The target is a Bet v I/Major latex protein domain-containing protein from Mesangiospermae.

Target sequence: MASQTIETHRAGAEVINGEATGKKRSSALLQELGLPKGLFPLDDIEEFGYNSASSFMWILHRKKKEHTFKKIKQTVSYATEITAFIEKGKLKKIAGVKTKELMLWLSVVEVYVEESSAGKITFKTGTGLSDSFDVSAFELDM

Starting minibinder sequence: NFMSRADRKRFRKYIKIISSFIARLRALEESGDDDEEEEEELRYLLAEYMPQFAQFLEDQANKANQ

All structures and binding outcomes here are computed predictions, not measurements.

## Round 1: Ser20Val

Ser20 lies in the first helix of the starting binder, which cannot be placed reliably on the target. What does Ser20Val do? The modelled interface improves, and this variant becomes the working design. Val20 rests against the target's Gly128 and Leu129, a largely nonpolar patch that probably suits two methyl groups better than a hydroxyl.

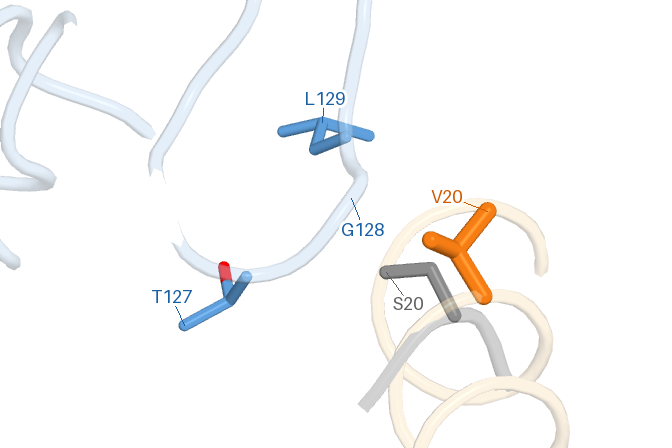
Ser20Val beside target Thr127, Gly128 and Leu129, with the old side chain gray, the new one orange and target residues blue. These views use one predicted model apiece and draw its polar contacts as dashes; some don't hold up in repeat predictions, and the text doesn't count them.

## Round 2: Arg10Ile

Earlier in the same helix, Arg10 leans on the target's Leu102. How does Arg10Ile fare? It is predicted to be advantageous and is carried forward. Yet Ile10 only grazes Leu102, so the contacts do not explain the gain.

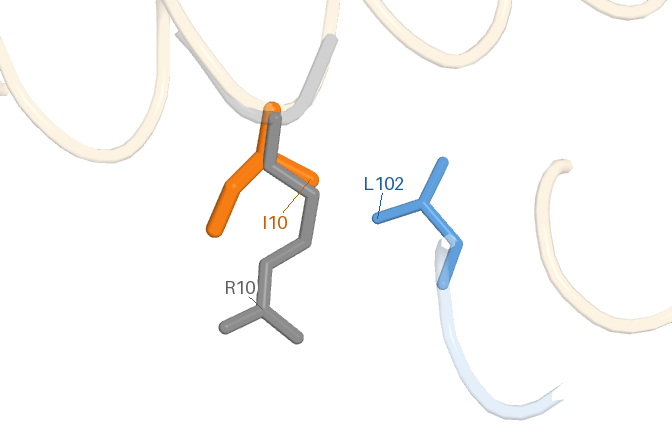
Arg10Ile next to target Leu102.

## Round 3: Arg24Met

Arg24, in the binder's first helix, just brushes the target's Thr127. What happens when Arg24Met removes its charge? The modelled interface deteriorates, and arginine stays. Met24 lightly touches target Thr127 and Gly128, while binder Gln52 gains contact with target Met103. These small changes offer no clear reason for the setback.

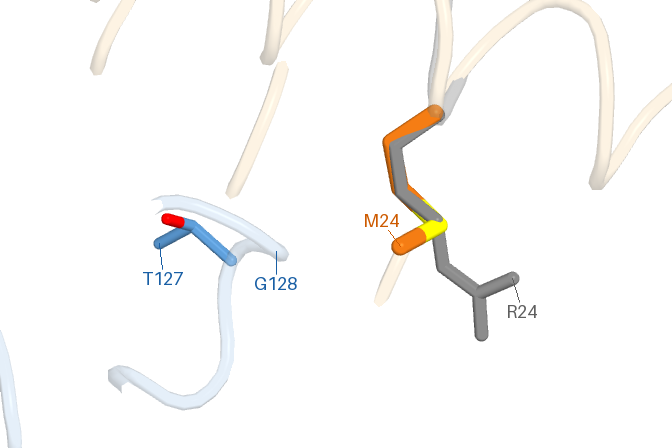
Arg24Met near target Thr127 and Gly128.

## Round 4: Phe21His

Phe21, also in the first helix, sits against the target's Leu106 and Thr127. How does the smaller, more polar ring of Phe21His compare? The mutation is predicted to be damaging and is dropped. His21 keeps contact with Thr127 and hydrogen-bonds to it, but no longer reaches Leu106. The new bond apparently cannot repay the lost hydrophobic packing.

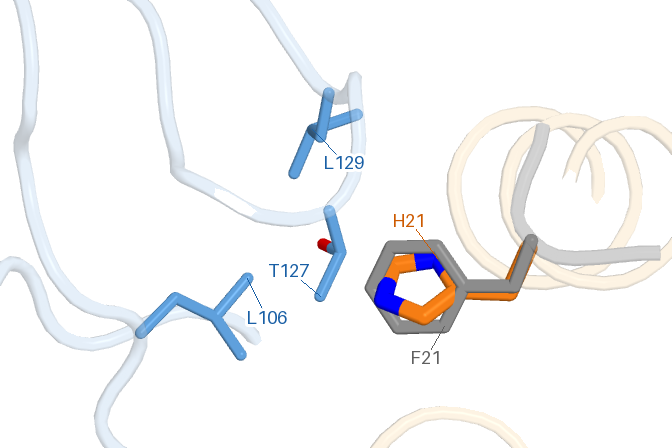
Phe21His among target Leu106, Thr127 and Leu129.

## Round 5: Val20Ala

The binder's Val20 covers target Gly128 and Leu129. What follows if Val20Ala trims it to a single methyl group? The modelled interface deteriorates, so the working design keeps valine. Ala20 only skims target Thr127, Gly128 and Leu129, suggesting that this position needs some bulk as well as nonpolar character.

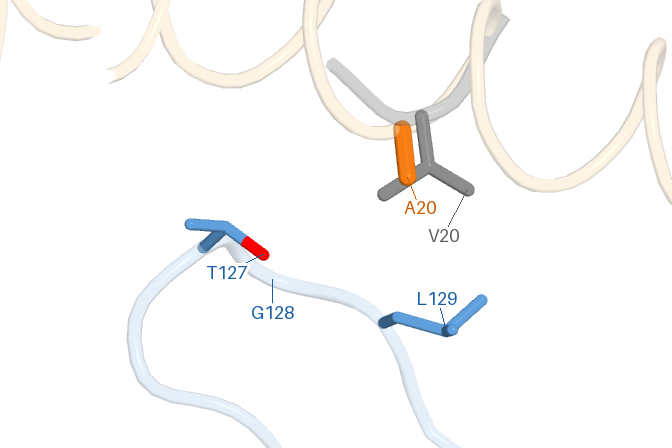
Val20Ala opposite target Thr127, Gly128 and Leu129.

## Round 6: Leu45Glu and Tyr49Phe

In the binder's second helix, Leu45 contacts target Leu106, while Tyr49 lies against target Leu104 and hydrogen-bonds to the backbone of target Glu101. What do Leu45Glu and Tyr49Phe do together? They are predicted to be severely damaging, and neither is kept. The binder no longer has a dependable placement. A charge beside Leu106 and the missing tyrosine hydroxyl could both contribute, but this round cannot separate them.

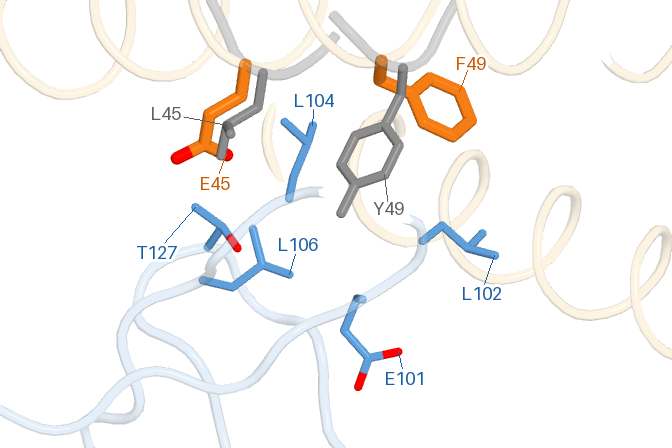
Leu45Glu and Tyr49Phe laid onto the earlier design's pose, near target Glu101, Leu104 and Leu106.

## Round 7: Leu42Thr

Leu42, in the second helix, presses against the target's Thr127. What comes of making it smaller and more polar with Leu42Thr? The modelled interface improves, and the mutation joins the working design. Thr42 still touches Thr127, but the contacts around it change. Binder Arg24 now settles against Thr127 and hydrogen-bonds to the backbone of target Gly126, which binder Glu38 also reaches. The smaller side chain may let both helices fit more closely around this target loop.

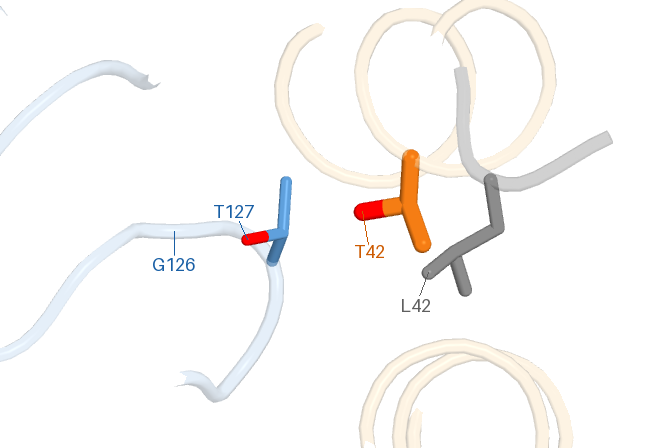
Leu42Thr beside target Gly126 and Thr127.

## Round 8: Ile17Trp

From the first helix, Ile17 touches both Leu102 and Leu129 of the target. How does the much larger side chain of Ile17Trp affect things? The modelled interface deteriorates sharply, and isoleucine remains. No reliable binding arrangement emerges, perhaps because the rigid indole is too big for the space between the two leucines.

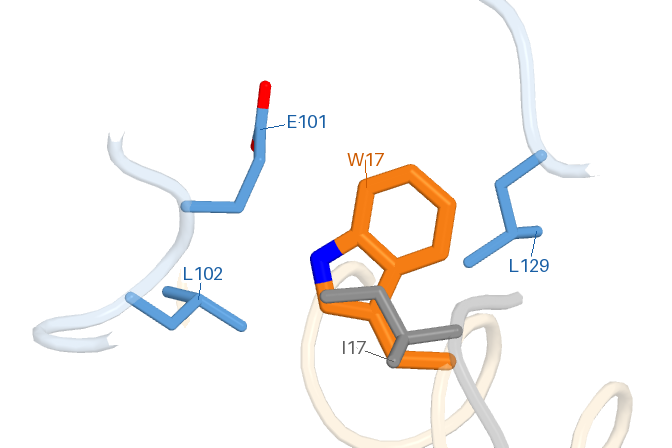
Ile17Trp with target Glu101, Leu102 and Leu129.

## Round 9: Lys13Glu and Phe21Val

In the binder's first helix, Lys13 forms a salt bridge with target Glu101 and touches target Leu102, while Phe21 covers target Leu106 and Thr127. Where do Lys13Glu and Phe21Val lead? The pair is predicted to be highly damaging and is discarded. The binder's position becomes uncertain. Repulsion from Glu101 and loss of the aromatic ring are both plausible causes, and neither is isolated here.

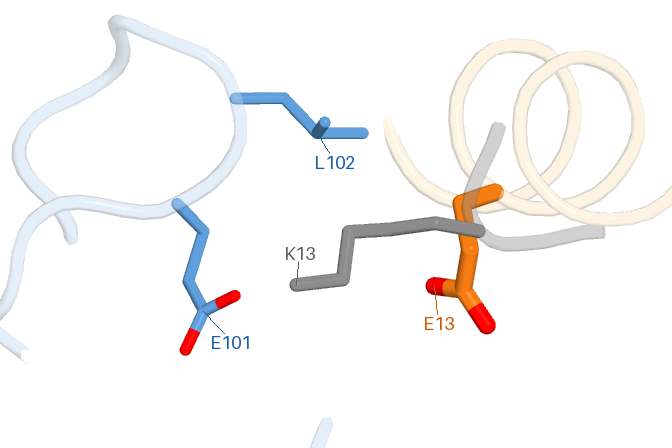
Lys13Glu near target Glu101 and Leu102.

## Round 10: Lys13Asn

The binder's Lys13 still pairs with target Glu101 and rests on target Leu102. What if Lys13Asn makes it shorter and neutral? The change is predicted to be tolerated, with no clear gain or loss, and the working design keeps lysine. Asn13 holds the Leu102 contact without the salt bridge. That bridge may therefore add little, as is common for charge pairs that compete with water.

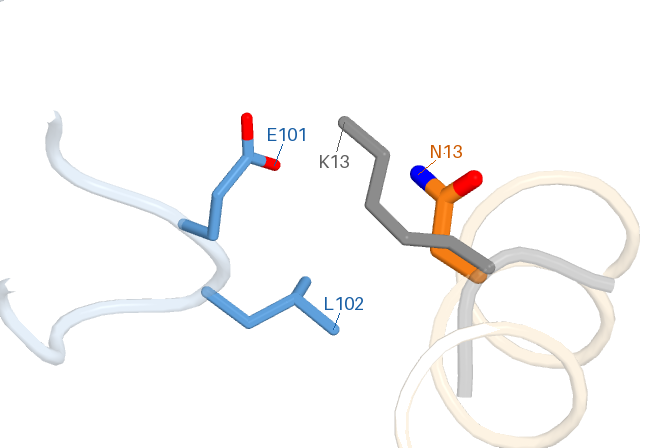
Lys13Asn alongside target Glu101 and Leu102.

## Round 11: Tyr14Met and Gln52Gly

Tyr14, in the first helix, contacts target Leu102. Gln52, in the second, hydrogen-bonds to that leucine's backbone and touches target Met103. What is the effect of Tyr14Met with Gln52Gly? The modelled interface deteriorates greatly, so both are left behind. The variant has no trustworthy position on the target. Losing an aromatic ring, losing a hydrogen bond or loosening the helix with glycine could each play a part.

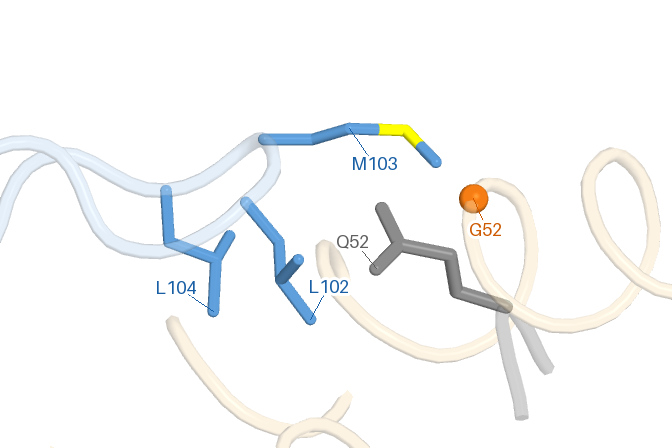
Gln52Gly beside target Leu102, Met103 and Leu104.

## Round 12: Thr42Ile

The binder's Thr42 sits against target Thr127. Thr42Ile keeps its branched shape but replaces the hydroxyl with an ethyl group. Which way does the design move? The mutation is predicted to be strongly damaging, and threonine stays. Ile42 still touches Thr127, but the contacts that binder Arg24 and Glu38 gained in round 7 disappear. With either leucine or isoleucine those contacts are absent, so threonine's small size or polarity probably permits them.

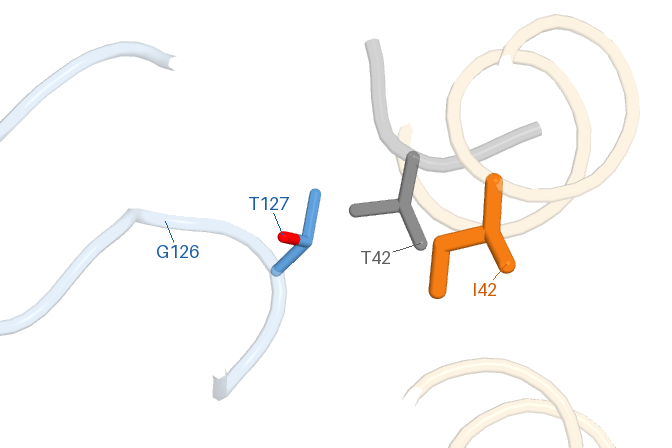
Thr42Ile next to target Gly126 and Thr127.

## Round 13: Phe21Ile and Glu38Lys

Binder Phe21 spans target Leu106 and Thr127, and Glu38 in the second helix rests on target Gly126. How do Phe21Ile and Glu38Lys fare? The modelled interface deteriorates markedly, and the working design is unchanged. Ile21 reaches Thr127 but not Leu106, and Lys38 scarcely meets Gly126. Binder Glu41 loses its bond to the backbone of target Ser107, and both it and binder Thr42 lose contact with Thr127. Either mutation, or both, may disturb how the second helix sits.

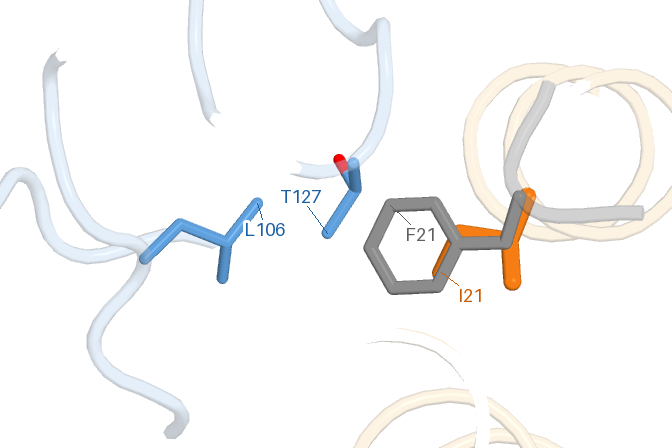
Phe21Ile facing target Leu106 and Thr127.

## Round 14: Glu41Asp and Tyr49Asp

In the second helix, Glu41 hydrogen-bonds to the backbone and side chain of target Ser107 and touches target Thr127. Binder Tyr49 bonds to the target's Glu101 backbone and covers its Leu104 and Leu106. What do Glu41Asp and Tyr49Asp bring? Together they are predicted to be very damaging, and they are set aside. The complex can no longer be modelled with confidence. Asp41 may be too short to reach Ser107, while Asp49 would offer the leucines a charge instead of a ring.

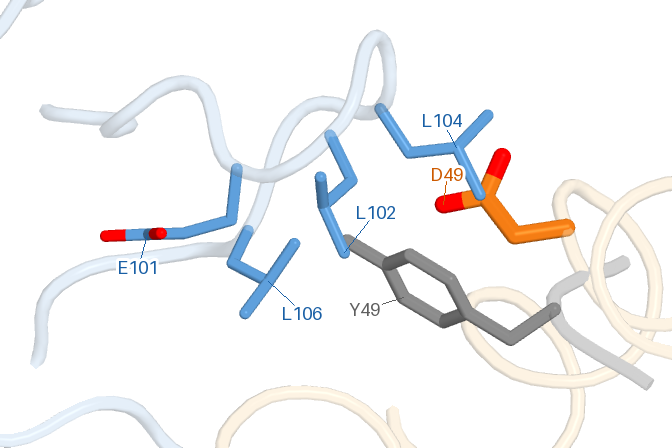
Tyr49Asp laid onto the earlier design's pose, with target Glu101, Leu102, Leu104 and Leu106.

## Round 15: Tyr49Phe

The binder's Tyr49 combines packing against target Leu104 and Leu106 with a hydrogen bond to the target's Glu101 backbone. What does Tyr49Phe do alone? The modelled interface deteriorates, so tyrosine is retained. Phe49 contacts target Glu101, Leu102, Leu104 and Leu106 but cannot make the bond, which suggests that the hydroxyl matters. The larger loss in round 6 hints that Leu45Glu did harm of its own, although the working design differed then.

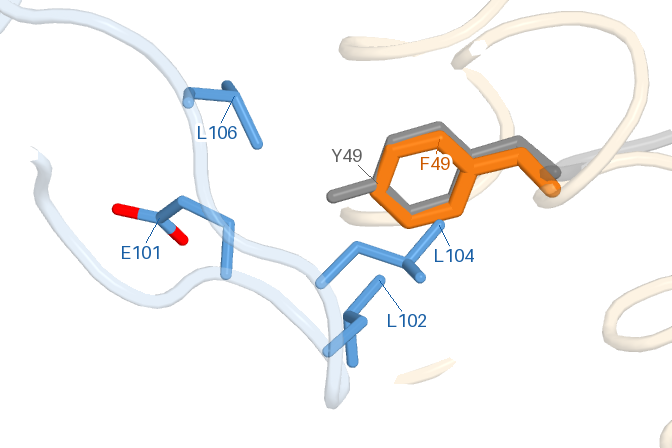
Tyr49Phe among target Glu101, Leu102, Leu104 and Leu106.

## Round 16: Lys16Arg and Ala47Gly

Lys16, in the first helix, touches target Leu129 and hydrogen-bonds to the backbone of target Ser130. Ala47, in the second, makes no consistent contact with the target. What results from Lys16Arg with Ala47Gly? The pair is predicted to be advantageous, and both enter the working design. Arg16 gives up the Leu129 contact, keeps the Ser130 bond and adds a salt bridge to target Asp131. Gly47 still has no regular partner. Arginine's broad charged group, able to engage two partners, is a plausible explanation, but neither mutation is tested alone.

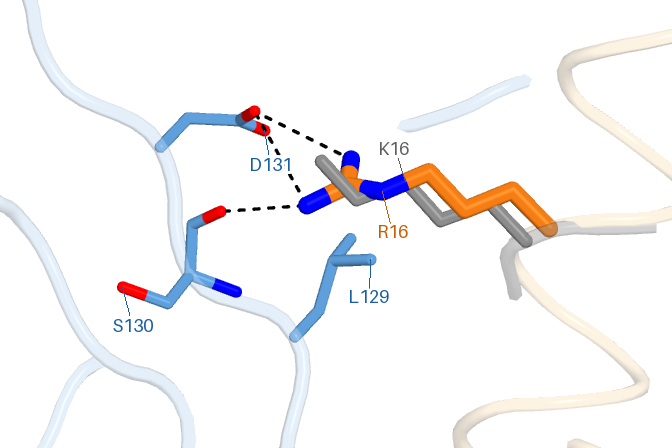
Lys16Arg beside target Leu129, Ser130 and Asp131.

## Round 17: Arg24Met

The binder's Arg24 now hydrogen-bonds to the target's Gly126 backbone and lies along its Thr127 and Gly128. How does Arg24Met behave in this setting? The modelled interface deteriorates steeply, and arginine stays. Met24 retains only the Thr127 contact, and its side chain cannot donate the hydrogen bond. The penalty exceeds that in round 3, probably because arginine now has more interactions to lose.

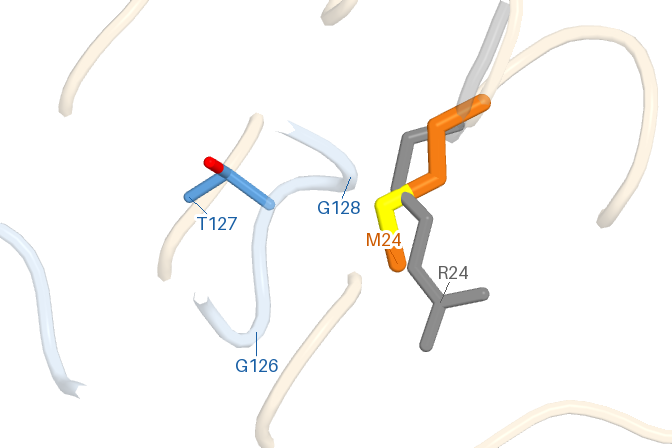
Arg24Met along target Gly126, Thr127 and Gly128.

## Round 18: Phe21His and Arg24Met

Binder Phe21 contacts target Leu106 and Thr127, while binder Arg24 engages target Gly126 through Gly128. What happens when Phe21His and Arg24Met come together? The combination is predicted to be damaging and is not adopted. Both new residues touch Thr127, and His21 hydrogen-bonds to it, but their predecessors' other contacts are gone. Binder Thr42 also loses Thr127. These contacts do not explain why the loss is milder than with Arg24Met alone.

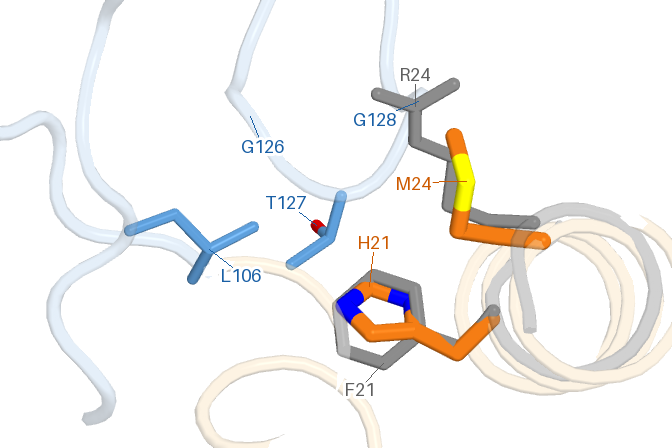
Phe21His and Arg24Met with target Leu106, Gly126, Thr127 and Gly128.

## Round 19: Phe21His

With Arg24 in place, the binder's Phe21 still rests on target Leu106 and Thr127. What does Phe21His do by itself now? The modelled interface deteriorates severely, and phenylalanine is kept. His21 again trades Leu106 packing for a bond to Thr127. In the binder's second helix, Glu38 loses target Gly126, Glu41 loses its bond to the target's Ser107 backbone, and Thr42 loses target Thr127. Phenylalanine may thus help seat the neighboring helix. Each single mutation costs more than the pair in round 18, so their predicted effects do not simply add.

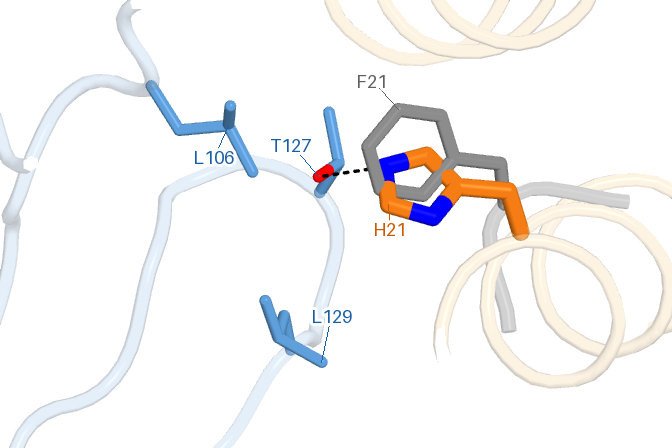
Phe21His near target Leu106, Thr127 and Leu129.

## What the predictions favor

The best design carries Arg10Ile, Lys16Arg, Ser20Val, Leu42Thr and Ala47Gly. Its modelled interface is far better than that of the starting binder and is predicted with confidence.

Final sequence: NFMSRADRKIFRKYIRIISVFIARLRALEESGDDDEEEEEETRYLLGEYMPQFAQFLEDQANKANQ

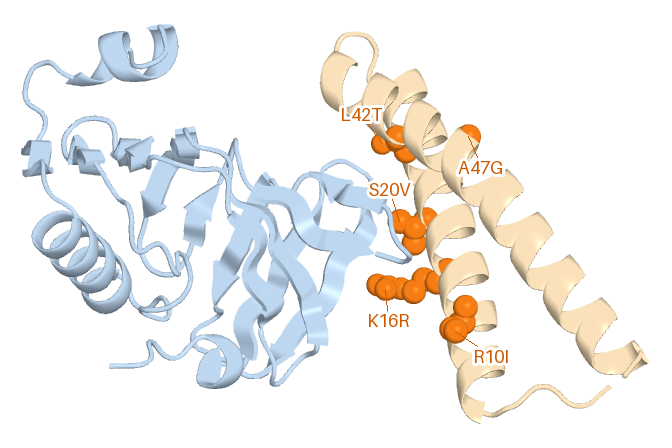
The final complex, with the target pale blue, the binder pale orange and side chains that differ from the start as orange spheres.

The predictions favor a hydrophobic binder face fitted to the target's Leu102, Leu104, Leu106 and Leu129, supplied by Tyr14, Ile17, Val20, Phe21, Leu45 and Tyr49. Valine is preferred to serine or alanine at binder position 20, isoleucine to tryptophan at 17, and phenylalanine to histidine at 21. Isoleucine is also preferred to arginine at 10, for no evident reason.

Around this face, the models favor side chains that hydrogen-bond to the target's backbone: binder Tyr49 to Glu101, Arg24 to Gly126, Arg16 to Ser130, Glu41 to Ser107 and Gln52 to Leu102. Single mutations support Tyr49 and Arg24, whereas positions 14, 16, 38, 41, 45 and 52 change only in pairs. Binder Arg16 also pairs with target Asp131, while the salt bridge from binder Lys13 appears dispensable. At binder position 42, a small, polar threonine seems to let its neighbors reach the target's Gly126 and Thr127.

The predictions argue against much greater bulk at binder position 17, larger hydrophobic side chains at 42, a smaller one at 20, any replacement at 21 that gives up target Leu106, and removal of the hydrogen-bond donors at 24 and 49.